# Shaping a helical minibinder against TsaE

The target is TsaE from Clostridiaceae, a protein involved in making the tRNA modification threonylcarbamoyladenosine. The site comprises a helical stretch rich in acidic and hydrophobic side chains, together with a nearby short helix and the loop that follows it.

Target sequence: MIYNTKSTQETIQLGRDLSKYLVSGDVILLDGDLGAGKTHFVKGLAEGLGITADVNSPTFTILNNYPIVLKGPPGVSQLNHYDVYRVHDEYEILDLGFEESIYGADISVIEWSRLIPGILPDDCLKIEILTGTELDEREITMTWCGTHSERSLPYVNSSR

Starting binder, 64 residues: MKTEEEKELEEKIRDTTEFIIKVREKIKEFDEAGDEERLKKYVKGLIMAEARLKRRIEKLEALQ

All structures and binding effects described here are predictions from evaluating modelled interfaces, and none is measured.

The binder presents two helices. Helix 1 lies against the target's E90, Y91 and P117 to I119, while helix 2 runs past Y91, L94, D95, E99 and Y103 to the loop at L120 to D122. Throughout, positions above 64 belong to the target and the rest to the binder. Each round modifies the best design so far, called the reference.

## Helix 2 beside the target's D95

Round 1 combines D15→N in helix 1 with Y42→H in helix 2. Relative to the starting reference, the pair is predicted to bind worse and is not kept. Position 15 rests on the target's P117 either way. Y42, however, lies against Y91, L94 and D95, hydrogen bonding to D95 and to the Y91 backbone, whereas the shorter histidine reaches only L94. That loss is the likelier cause, although the replacements are not separated here.

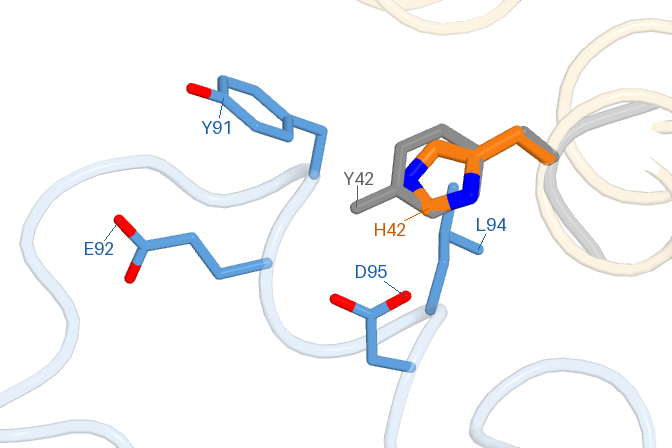
Y42→H beside the target's Y91, L94 and D95, with the old side chain gray, the new one orange and target residues blue. The close-ups each come from a single predicted structure, whose polar contacts are dashed; the text follows the consensus of the predictions, so the two can differ.

In round 2, incorporating K41→L in helix 2 is predicted to leave affinity about the same. Leucine gives up the lysine's hydrogen bond to the target's D95 backbone but still leans on that residue, so the bond appears dispensable. The reference is unchanged.

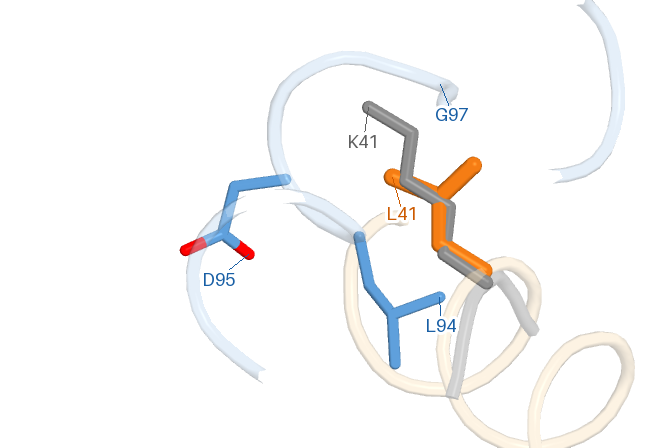
K41→L near the target's L94, D95 and G97.

If the binder takes on Y42→N, as in round 3, its engagement with the target is expected to be severely impaired. No reliable bound arrangement emerges. Asparagine can form hydrogen bonds, but presumably lacks the reach and broad ring with which tyrosine spans the target's Y91, L94 and D95.

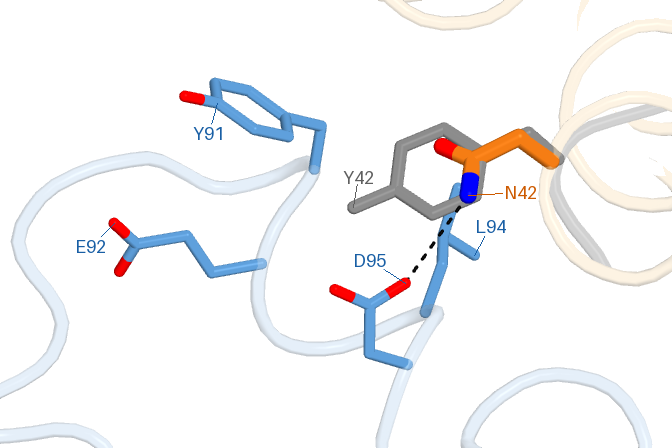
Y42→N with the target's Y91, L94 and D95.

## Around the target's G118 and D122

Round 4 introduces T16→V in helix 1, giving a design that is predicted to bind better than the reference and takes its place. Both side chains only graze the target's G118, so the contacts do not explain the gain. Exchanging a hydroxyl for a methyl group at nearly constant size may suit a partly buried position.

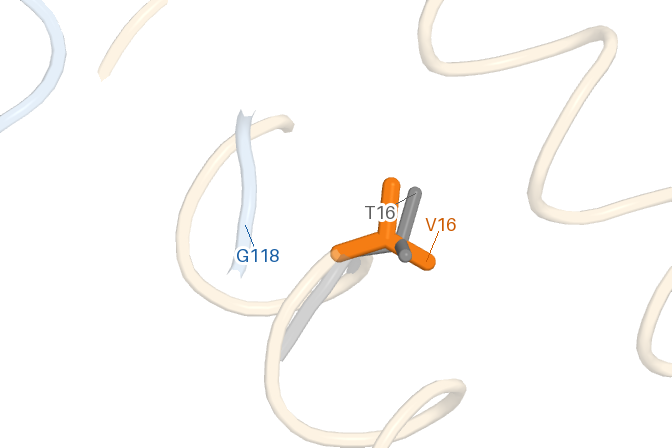
T16→V next to the target's G118.

In round 5, R56→Y in helix 2 is expected to reduce affinity and is not kept. Arginine forms a salt bridge with the target's D122 and a hydrogen bond to the L120 backbone. Tyrosine still touches and hydrogen bonds to D122, but it is uncharged and loses the backbone bond, which plausibly accounts for the decline.

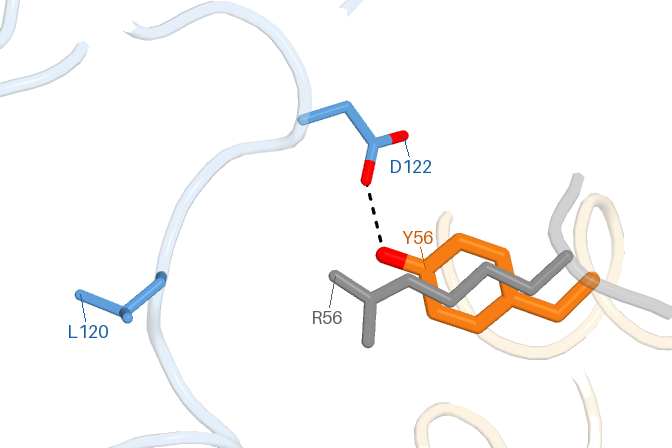
R56→Y beside the target's L120 and D122.

With V16→Y in round 6, the modelled engagement is greatly weakened. The tyrosine makes fuller contact with the target's G118 and adds a hydrogen bond to D122, yet the binder's R56 loses its bond to the L120 backbone. The large ring may disturb the fit along this loop, showing how a new contact can come at a neighbor's expense. V16 stays.

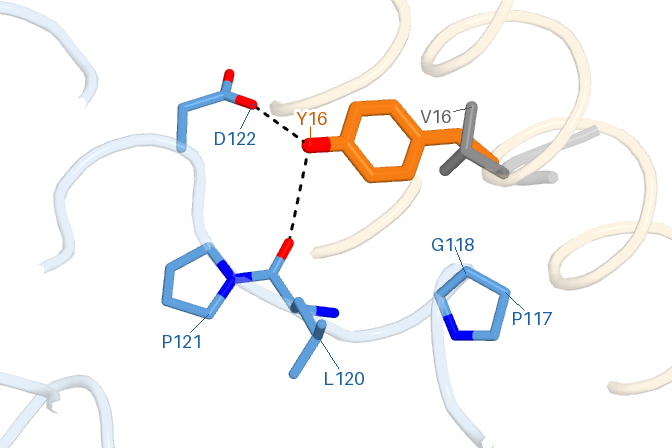
V16→Y among the target's P117, G118, L120, P121 and D122.

## The span of helix 2

Round 7 tries Y42→M, and the variant is computed to bind worse than the reference. Methionine keeps contact with the target's Y91 and L94 but loses D95 and the tyrosine's hydrogen bonds. Elsewhere, the binder's F19 picks up L94 and K26 hydrogen bonds to Y91, evidently without making up the difference. Together with histidine and asparagine, this suggests that position 42 needs both a large surface and a well-placed hydroxyl, and Y42 remains.

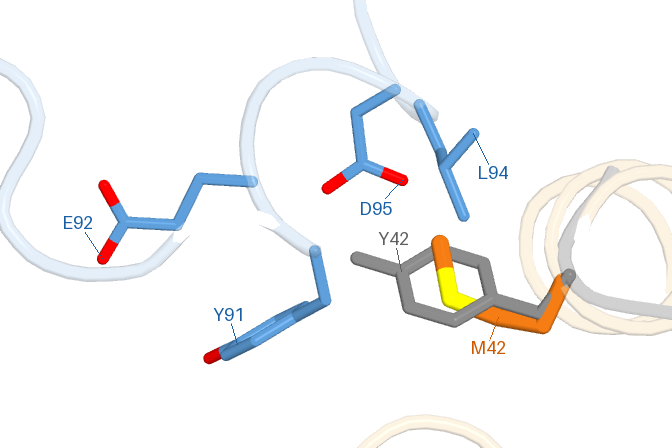
Y42→M with the target's Y91, L94 and D95.

Round 8 pairs M48→Q with R52→W, which is predicted to reduce affinity sharply. In the reference, M48 rests on the target's E99 and Y103. R52 lies along I119 and L120 while hydrogen bonding to Y103 and the backbones of G118 and L120. The variant has no dependable modelled position and is dropped. Tryptophan could hardly reproduce that network, but the glutamine may share the blame.

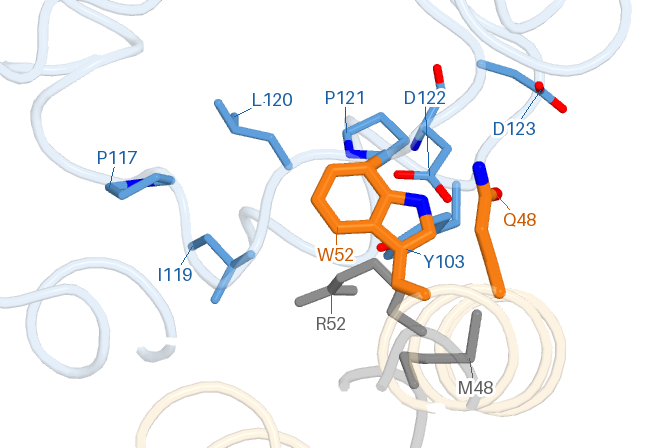
R52→W, made with M48→Q, near the target's Y103 and I119 to D122.

If the binder takes on both K41→L and K44→M in round 9, its predicted engagement is enhanced, and this design becomes the reference. L41 again trades a backbone hydrogen bond for packing against the target's D95. K44 has no persistent partner in the outgoing reference, whereas M44 settles on E99, whose methylene groups offer a nonpolar surface. Since K41→L alone was neutral earlier, the gain may come from methionine or from the combination.

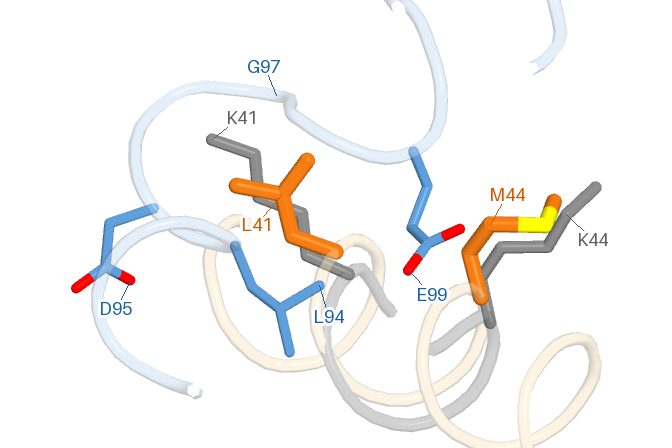
K41→L and K44→M beside the target's L94, D95, G97 and E99.

## Helix 1 against the target's Y91

In round 10, incorporating K12→R and F19→V is predicted to reduce affinity, and neither is kept. K12 only brushes the target's D122, while arginine forms a salt bridge to it. Valine retains the phenylalanine's contacts with E90, G118 and I119 but falls short of Y91 and L94. The lost hydrophobic packing may outweigh the new charge pair, though neither replacement is tested alone.

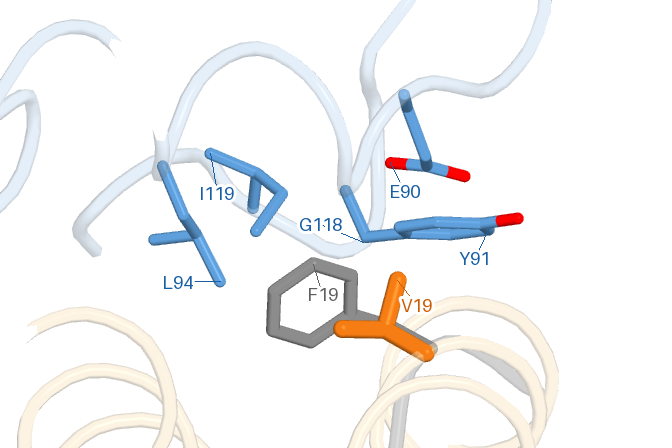
F19→V facing the target's E90, Y91, L94, G118 and I119.

With K22→Q in round 11, engagement is expected to be preserved, leaving the reference as it is. Both side chains lie against the target's Y91, so this contact seems not to require a positive charge.

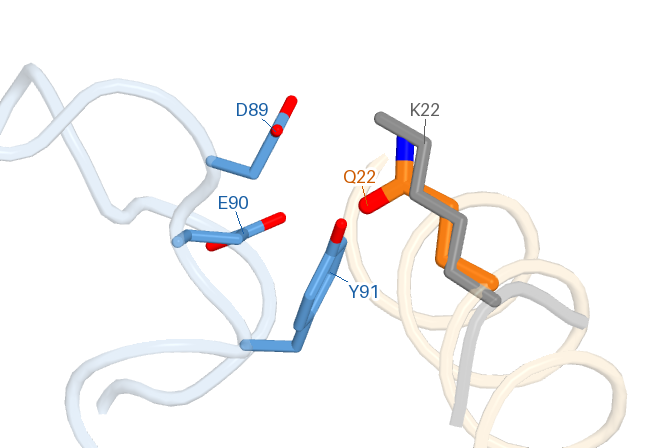
K22→Q near the target's D89, E90 and Y91.

Round 12 makes V23→A, and the variant is predicted to bind worse than the reference and is set aside. Valine touches the target's Y91 and L94 only lightly, and alanine makes no lasting contact. The valine may fill space at the interface or support the binder's own helix packing.

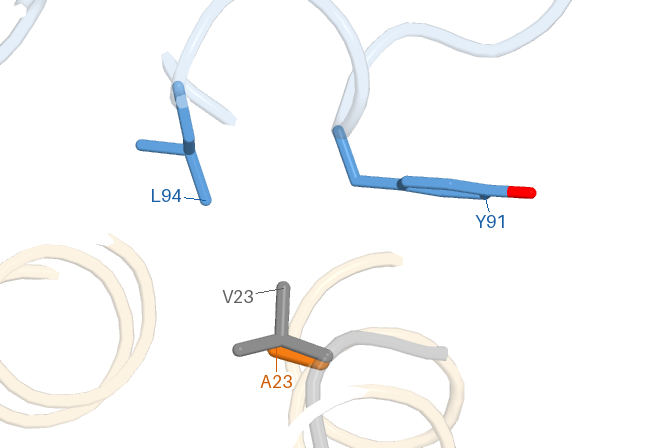
V23→A opposite the target's Y91 and L94.

In round 13, incorporating D15→N, K22→Q and D31→E is expected to boost affinity, and all three enter the reference. The contacts offer no explanation: position 15 stays on the target's P117, position 22 stays on Y91, and position 31 has no stable partner before or after. K22→Q alone was neutral, which points toward the other replacements or a joint effect.

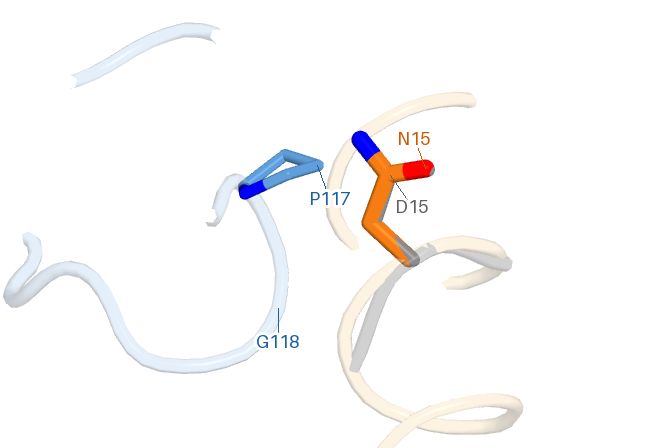
D15→N beside the target's P117 and G118.

## Both helices around the target's L94 and E99

If the binder takes on V16→N, Q22→V and G45→Y in round 14, engagement is predicted to be severely impaired. The complex cannot be modelled with confidence, and the reference stands. G45, in helix 2, just meets the target's L94 and E99, so a tyrosine there may have no room. A polar residue near G118 or a shorter one against Y91 could also contribute.

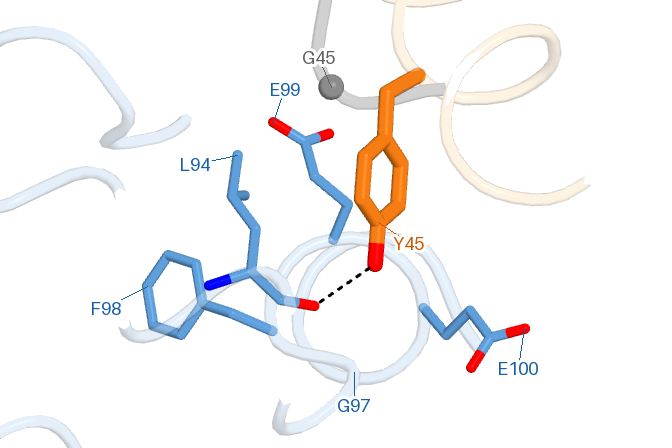
G45→Y near the target's L94, G97, F98, E99 and E100.

Round 15 combines F19→M with R38→K in helix 2. Relative to the reference, the pair is expected to bind worse and is discarded. Lysine preserves the salt bridge to the target's D95, while methionine, like valine before it, loses Y91 and L94. The repeated pattern suggests that the aromatic ring matters, although both tests include a second replacement.

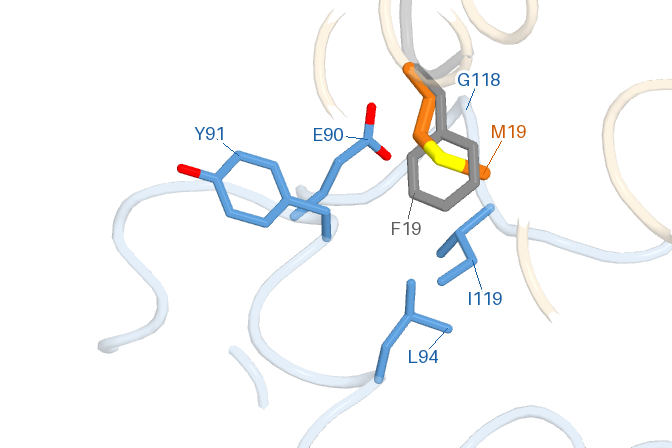
F19→M facing the target's E90, Y91, L94, G118 and I119.

In round 16, M48→H is predicted to leave affinity essentially unaltered. Histidine stays against the target's Y103 and exchanges packing on E99 for a hydrogen bond, apparently an even trade. The reference keeps methionine.

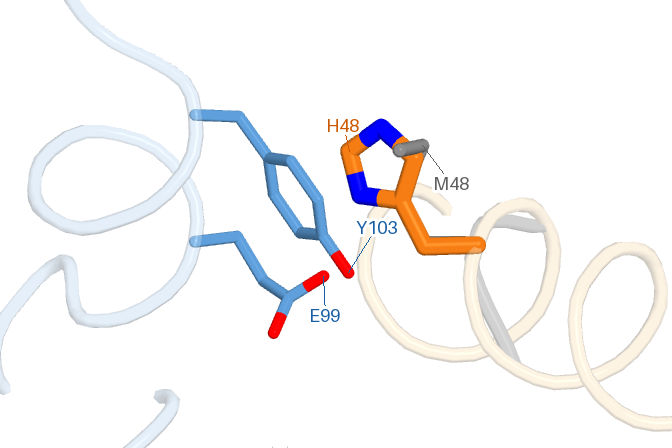
M48→H beside the target's E99 and Y103.

## The resulting interface

The best design is the reference from round 13, carrying D15→N, T16→V, K22→Q, D31→E, K41→L and K44→M. It is predicted to bind far better than the starting binder, with a confidently modelled interface.

Final sequence: MKTEEEKELEEKIRNVTEFIIQVREKIKEFEEAGDEERLKLYVMGLIMAEARLKRRIEKLEALQ

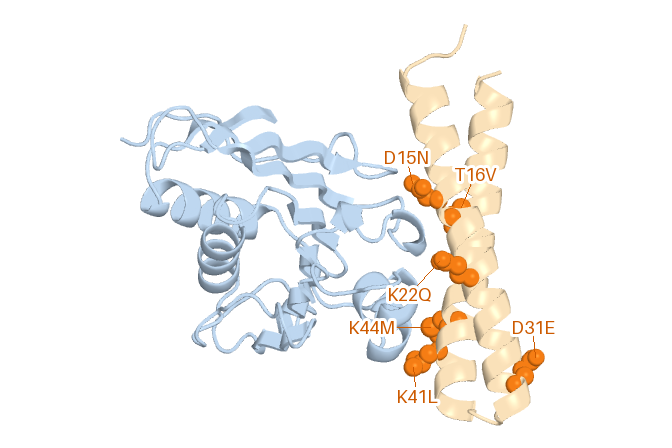
The whole final complex, with the target pale blue, the binder pale orange and side chains that differ from the start as orange spheres.

The predictions favor a binder with aromatic residues against the target's Y91 and L94: phenylalanine at 19 and tyrosine at 42, whose hydroxyl adds hydrogen bonding. They also favor arginines at 52 and 56 along the G118 to D122 segment, with the clearer evidence at 56, and retain a positive residue at 38 opposite D95.

Around these anchors, the predictions favor valine at 16 and 23, and leucine at 41 together with methionine at 44. Position 22 accepts lysine or glutamine, and 48 methionine or histidine. The changes to avoid are shrinking or removing the aromatic rings, trimming 23, losing the arginine at 56, and adding bulk at 16 or, less certainly, at 45 and 52.